Q: The target is uroporphyrinogen decarboxylase from Cytophagales: MRAELIGYSAIIFSLLAMSQTSVWKLRVLHMISAVIYILYGSMLDAYPIVFGSCLFLLIHSWHLIKLKSSSS

The starting design is an 82-residue minibinder: DSPSTILFKAIRKIVGKLVIKLAGEHKEAVEEYEASGDPDDPDLIDLVELKGLKLAVAIHEYSNLDTIIEIKEAADAAAANN

Predicted structure:
């Protein structure tokens, strides 16, 4: 049952990310959700969850680095 | 179905409605951008980016829920056979 709490946490952060009006906040919140999903997917041996979440972490990280470089 | 499976199915249904809504919002943002005739309007570019990103996040969530439900349905079926 503790694995389900981890899954619910990931869902909550994903929904919070969708609620944001700032791309920056949205990417950060979804990265948090993605980290939680990597843990949850690993617990379930669910490769699609782990792989997809890793890809999103990479994509969000790249865009945040690019945005920071641009702003500076 | 177990109570856990039922809950995740309910959440998937809600997220599915969000995907459809966000797809519509993204399409409208793209259409507004194209209709403006100003490819450099920062407000329209930002709107398209925001709506597209929300859509991508919703699709990711739906896909994860789909996988979770599949695993839980398999576990429920295994329990029923014993």
């Amino acid at each position: 049952m503790r694995a389900e709490l981890i899954g619910y946490s990931a869902i909550i952060f994903s929904l919070l990310a969708m609620s944001q009006t700032s791309v920056w906040k949205l990417r950060v919140l979804h990265m948090i959700s993605a980290v939680i999903y990597i843990l949850y997917g690993s617990m379930l041996d669910a490769y699609p969850i782990v792989f997809g979440s890793c890809l999103f972490l990479l994509i969000h990280s790249w865009h945040l680095i690019k945005l920071k470089s641009s702003s500076s | 179905d177990s109570p856990s499976t039922i809950l995740f199915k309910a959440i998937r249904k809600i997220v599915g409605k969000l995907v459809i809504k966000l797809a519509g919002e993204h399409k409208e943002a793209v259409e507004e951008y194209e209709a403006s005739g100003d490819p450099d309007d920062p407000d329209l570019i930002d709107l398209v980016e925001l709506k597209g990103l929300k859509l991508a996040v919703a699709i990711h969530e739906y896909s994860n829920l789909d996988t979770i439900i599949e695993i839980k349905e398999a576990a429920d079926a295994a329990a029923a056979n014993n």

How does it sit?

A: Its second helix runs along the target, from V23 and R27 past M18 and H30 to I49. Its first helix meets target E4, Y8 and I11. All structures and binding effects here are computed, not measured.

Q: Each candidate edits the incumbent, the best binder so far. Binder I11 touches target I11, and binder I68 touches target Y40 and I49. Is binding better or worse with I11V and I68W?

A: Worse, most likely. W68 hydrogen-bonds to target Y40 and reaches E4, which loses its salt bridge to binder K72, perhaps through crowding. V11 hardly makes contact.

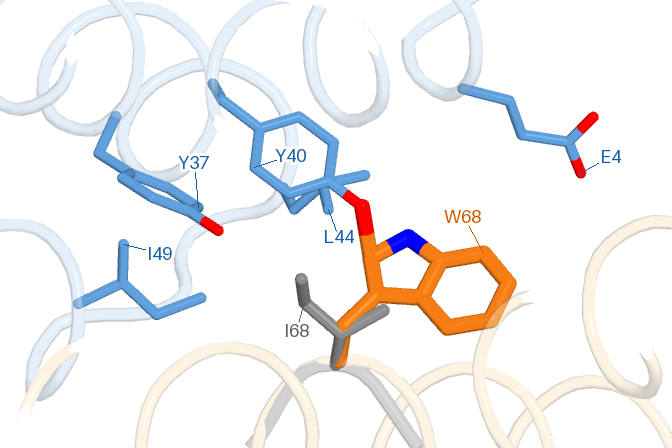
I68W near target E4 and Y40, with the old side chain gray, the new orange and target residues blue. Throughout, dashed lines are the polar contacts of just the one model drawn; the text counts only contacts that most of the models share.

Q: Binder E49 and K72 form salt bridges with target R27 and E4, while L50 touches target T21 and V23. Should E49H, L50Y and K72F increase affinity?

A: No real change is expected, so the incumbent stays. Both bridges go, but Y50 hydrogen-bonds to the target's Q20 backbone in place of binder K54, and F72 touches target E4, possibly compensating.

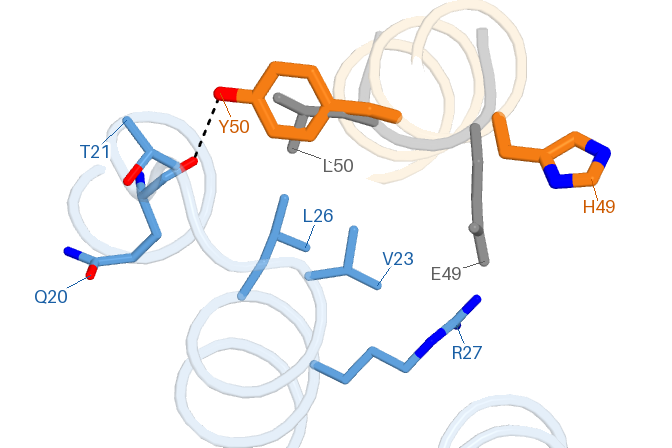
L50Y and E49H near target Q20, V23 and R27.

Q: Binder E61 hydrogen-bonds to target S14 and Y37. What does E61Y do, with I68V shortening the contact to target Y40 and I49?

A: It sharply lowers predicted affinity. No reliable bound arrangement emerges, so contacts cannot explain the drop.

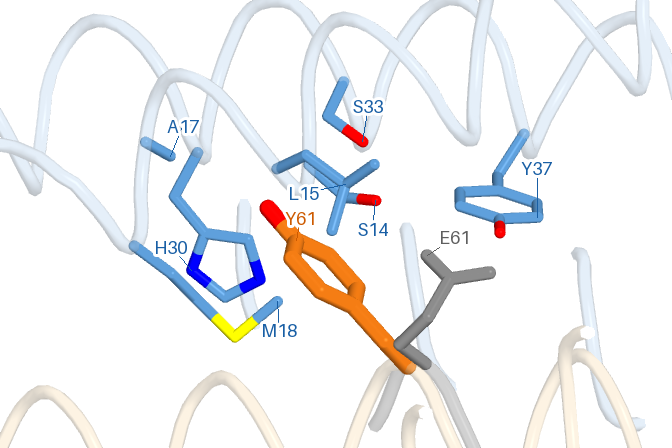
E61Y near target S14, M18 and Y37.

Q: Binder L53 lies against target L26 and R27, K54 bonds to the target's M18 and Q20 backbone, and V57 touches target M18 and H30. True or false: L53F, K54Y and V57A cost binding.

A: True, a large loss is predicted. Y54 keeps the bond to target Q20 but lets go of M18, which may contribute.

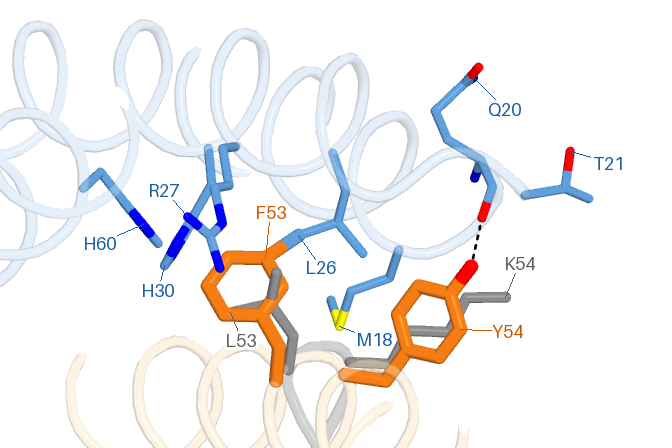
K54Y and L53F near target M18, Q20 and L26.

Q: Binder H60 hydrogen-bonds to target H30 and S53. Is binding better or worse with H60Q, plus L53K beside target R27 and E61A beside target S14?

A: Probably worse. Q60 keeps only the H30 bond, A61 loses glutamate's bonds, and K53 brings positive charge near target R27, suggesting repulsion.

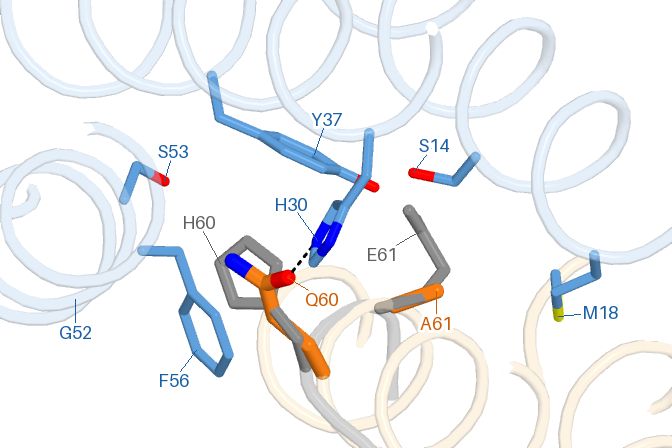
H60Q and E61A near target H30, Y37 and S53.

Q: Should affinity rise with L53M and E61Y, changing the contacts to target L26 and Y37 respectively?

A: No, a steep decrease is expected, with no dependable binding geometry. Both candidates with E61Y share this problem, suggesting tyrosine is too bulky there.

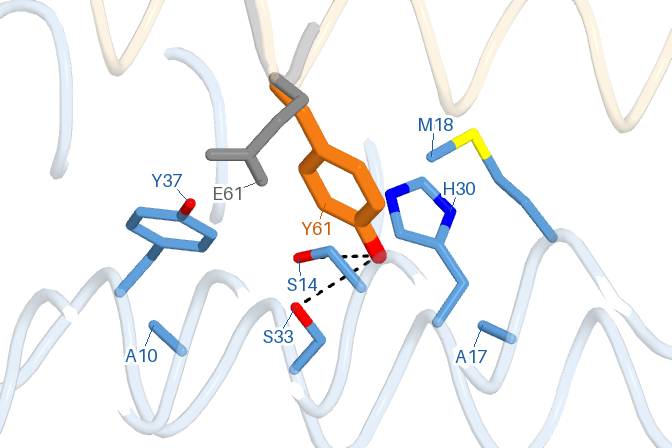
E61Y near target S14, H30 and Y37.

Q: What do L53R and E61Q do at those same contacts?

A: They lower predicted affinity. Q61 bonds to the target's I11 backbone instead of S14 and Y37, while R53 probably repels target R27.

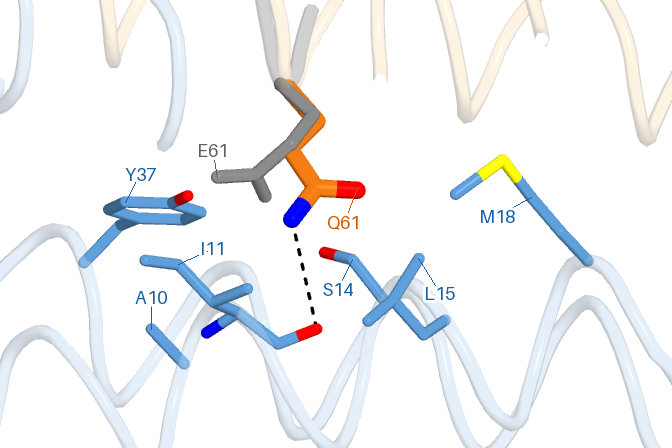
E61Q near target I11, S14 and Y37.

Q: True or false: L53F and E61L, again replacing partners of target L26 and Y37, cost binding.

A: True, as modelled. F53 reaches additional target residues, V23, H60 and H63, and L61 nestles against target S14 and Y37 without hydrogen bonds. Broader contact apparently need not mean better fit.

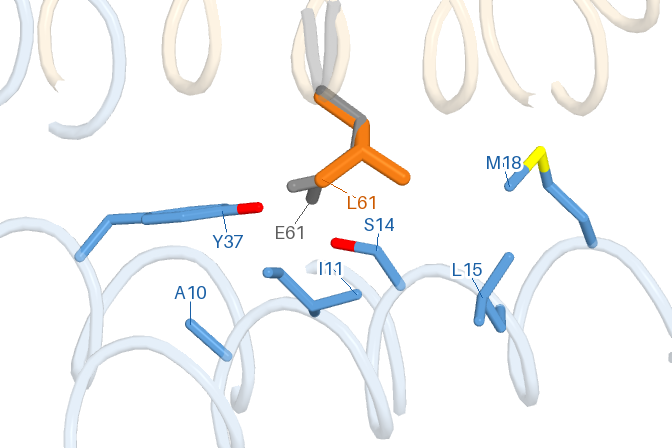
E61L near target I11, S14 and Y37.

Q: Is binding better or worse with V57A, at target M18 and H30, and E61N, at target S14 and Y37?

A: Most likely neither. A57 loses target M18, but N61 picks it up and keeps a bond to Y37, perhaps balancing things. Neither edit is kept.

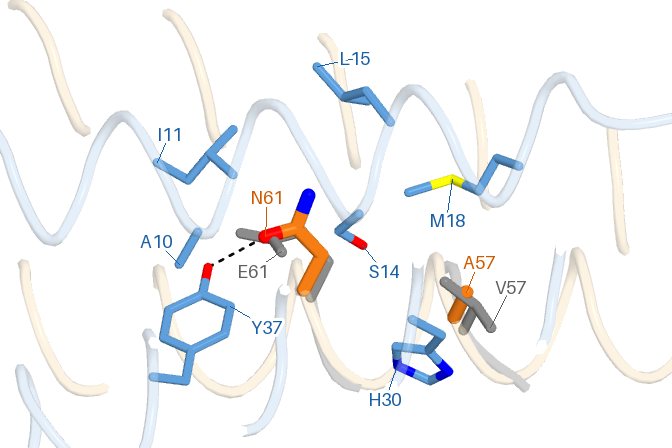
E61N and V57A near target M18, H30 and Y37.

Q: Binder A58 touches target M18. Should A58S increase affinity, alongside L53F by target R27 and I68V by target I49?

A: No, a decrease is expected. S58 still meets M18, but F53 loses R27 and V68 loses I49, so thinner packing may be responsible.

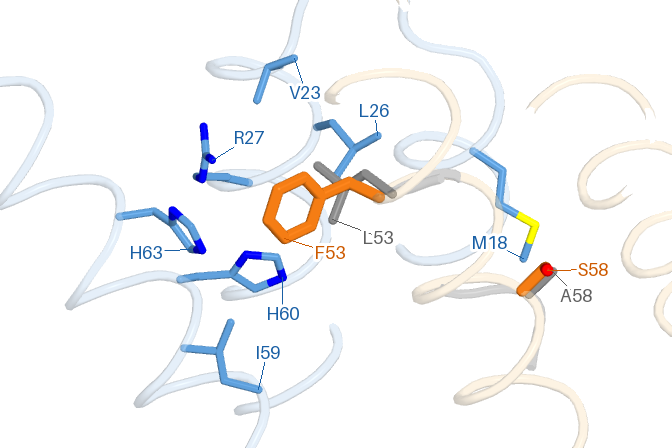
L53F and A58S near target M18, L26 and R27.

Q: Binder L18 only grazes target L15. What does L18F do, with A58L at target M18 and E61I at target S14 and Y37?

A: Together they lower predicted affinity. F18 finds no lasting partner, L58 keeps M18, and I61 just rests against S14. The two chains' I11 residues also separate, though no single cause stands out.

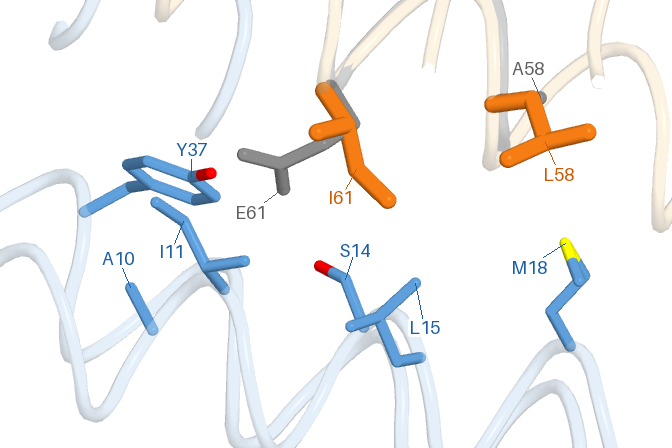
E61I and A58L near target S14, M18 and Y37.

Q: Binder V57 meets target M18 and H30, and I71 meets target L44 and A46. True or false: V57I and I71V cost binding.

A: False; predicted binding holds, and the incumbent stays. I57 adds target L26 while V71 nearly loses touch, plausibly an even trade.

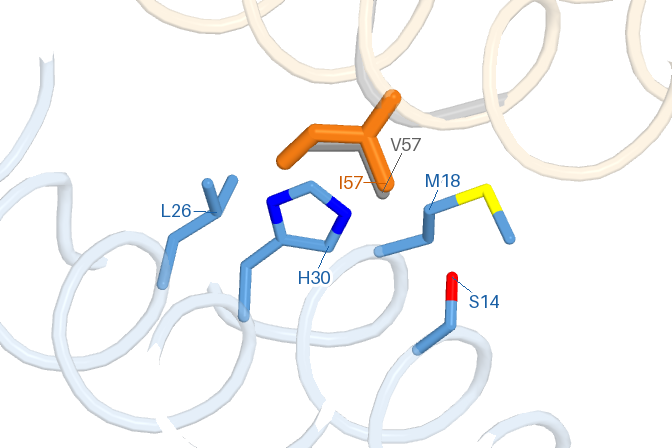
V57I near target M18, L26 and H30.

Q: Is binding better or worse with I11V, opposite target I11, and H60F, which replaces the hydrogen-bond partner of target H30 and S53?

A: Probably neither, so the starting design remains. V11 makes scant contact, but F60 lies against target H30, G52, S53 and F56. Ring packing may substitute for histidine's bonds.

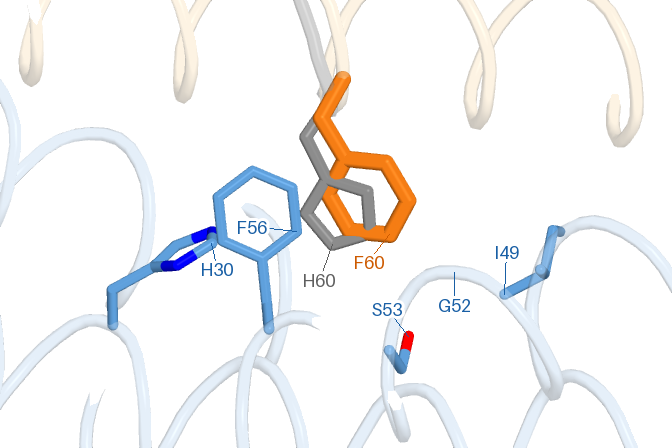
H60F near target H30, S53 and F56.

Q: Binder L7 rests on target Y8, and E61 bonds to target S14 and Y37. What do L7N and E61V do?

A: They raise predicted affinity, and this candidate becomes the incumbent. N7 hydrogen-bonds to target Y8, while V61 only brushes target S14, M18 and Y37. The new bond may help, as may not having to bury a charge, but their effects cannot be separated.

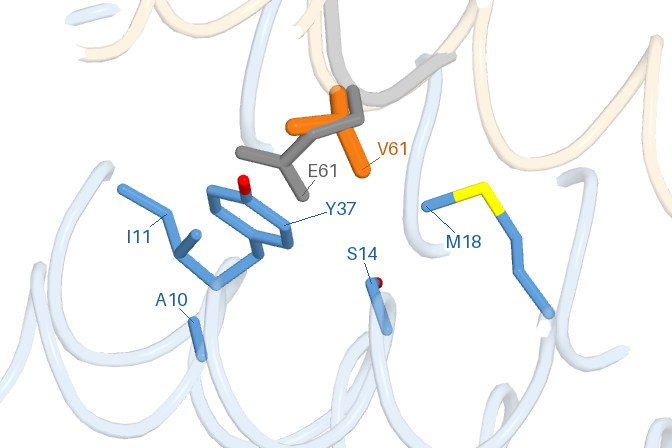
E61V near target S14, M18 and Y37.

Q: Binder K54 bonds to the target's M18 and Q20 backbone, and binder H60 to target H30 and S53. True or false: K54E and H60Q cost this incumbent binding.

A: True, a loss is predicted. E54 still touches M18, but its carboxylate cannot donate hydrogen bonds as lysine does. Q60 loses target S53 and Y37. Either could matter.

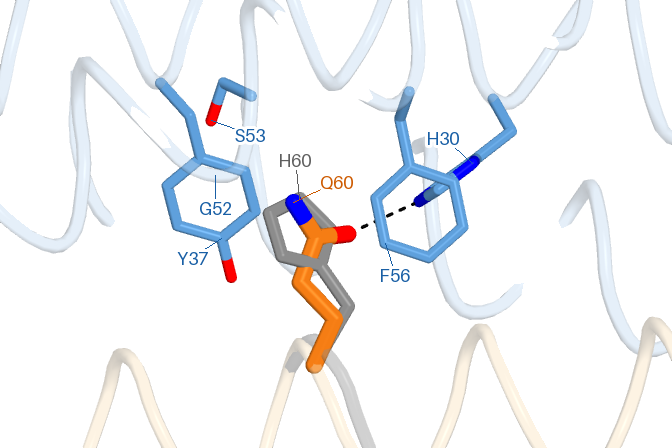
H60Q near target H30, Y37 and S53.

Q: Binder N64 touches target Y37 and I49, and I68 touches target Y40 and I49. Better or worse with N64Y and I68Q?

A: Much worse, most likely. Y64 spreads to target G7, I11 and Y40, and Q68 bonds to Y40, but binder N7 loses its bond to target Y8. The large ring may displace the first helix.

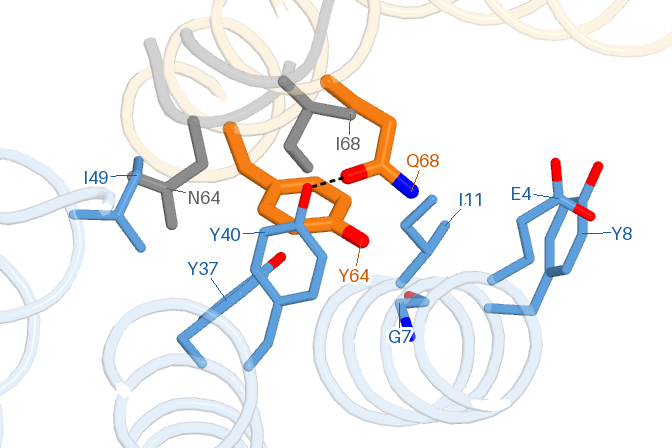
N64Y and I68Q near target I11, Y40 and I49.

Q: Binder L50 and L53 cover target T21, V23, L26 and R27, while A58 skims target M18. Should L50E, L53D and A58Y increase affinity?

A: No, a large decrease is expected. D53 forms a salt bridge with target R27, but nonpolar coverage shrinks, and Y58 engages target M18 as binder K54 loses it. Charge pairing seemingly cannot repay those losses.

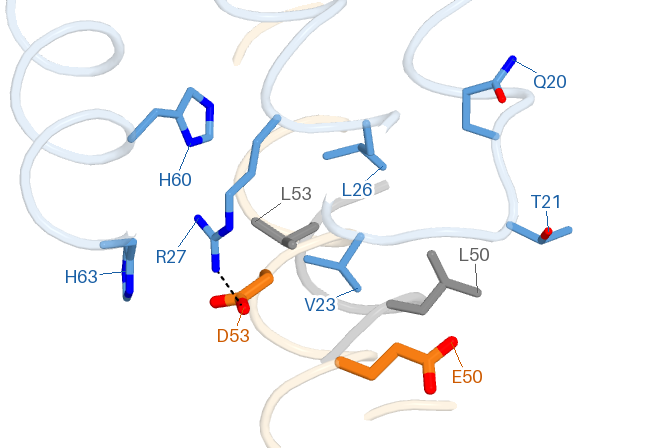
L53D and L50E near target V23, L26 and R27.

Q: Binder D1 has no stable partner, L22 grazes target M18, and T67 touches target I49. What do D1Q, L22F and T67I do?

A: They raise predicted affinity, and all three join the incumbent. F22 settles on target M18, I67 covers target P48 and I49, and Q1 stays free. Added hydrophobic packing is the likely reason, though no edit is isolated.

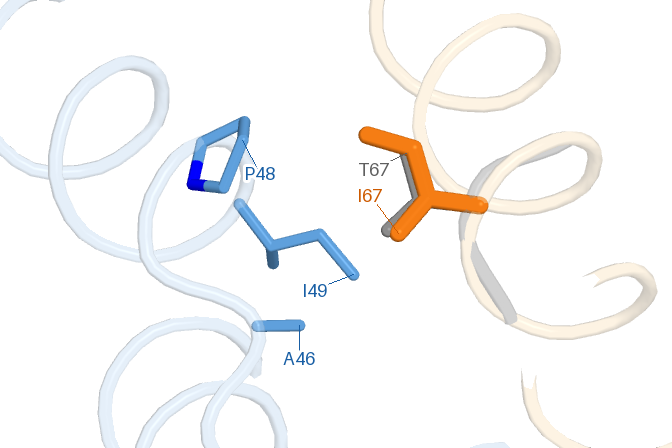
T67I near target A46, P48 and I49.

Q: Binder L53 covers target V23, L26 and R27, A58 meets target M18, and N64 meets target Y37 and I49. True or false: L53P, A58S and N64K cost binding.

A: True, the predicted loss is large. S58 keeps its contact and K64 adds a bond to target S53, but P53 retains only R27, and binder E49 loses its salt bridge. Proline probably distorts the helix.

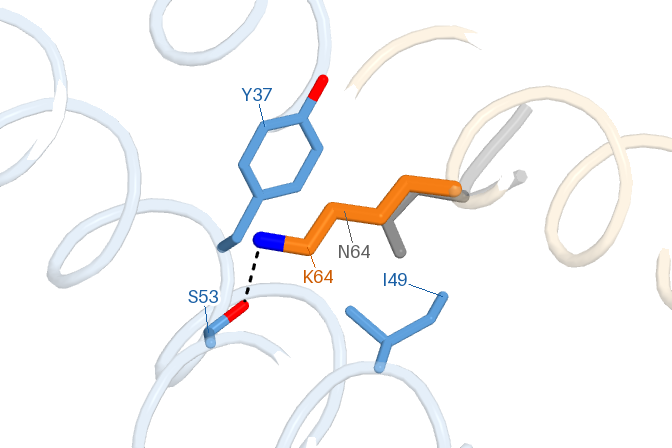
N64K near target Y37, I49 and S53.

Q: Which design comes out best?

A: The one carrying D1Q, L7N, L22F, E61V and T67I, predicted to bind far better than the start: QSPSTINFKAIRKIVGKLVIKFAGEHKEAVEEYEASGDPDDPDLIDLVELKGLKLAVAIHVYSNLDIIIEIKEAADAAAANN

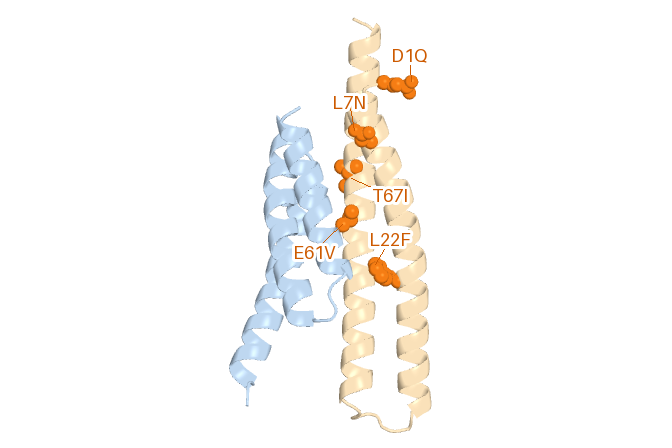
The final complex, with the target pale blue, the binder pale orange and changed side chains as orange spheres.

Q: What does this target want from a binder?

A: The predictions favor a largely nonpolar face with well-placed polar anchors, though every candidate combines edits. Binder L50 and L53 cover the patch around target V23; F22, V57 and V61 surround target M18; and I67 and I68 hold target I49. Binder N7 and K54 supply hydrogen bonds, E49 and K72 supply salt bridges, and position 60 suits a ring, either histidine or phenylalanine.

They favor keeping binder L53, K54, N64 and I68, since every candidate replacing one fares worse. At binder position 61, compact valine or asparagine appears acceptable. They argue especially against tyrosine there, large side chains at 64, and charge or proline at 53.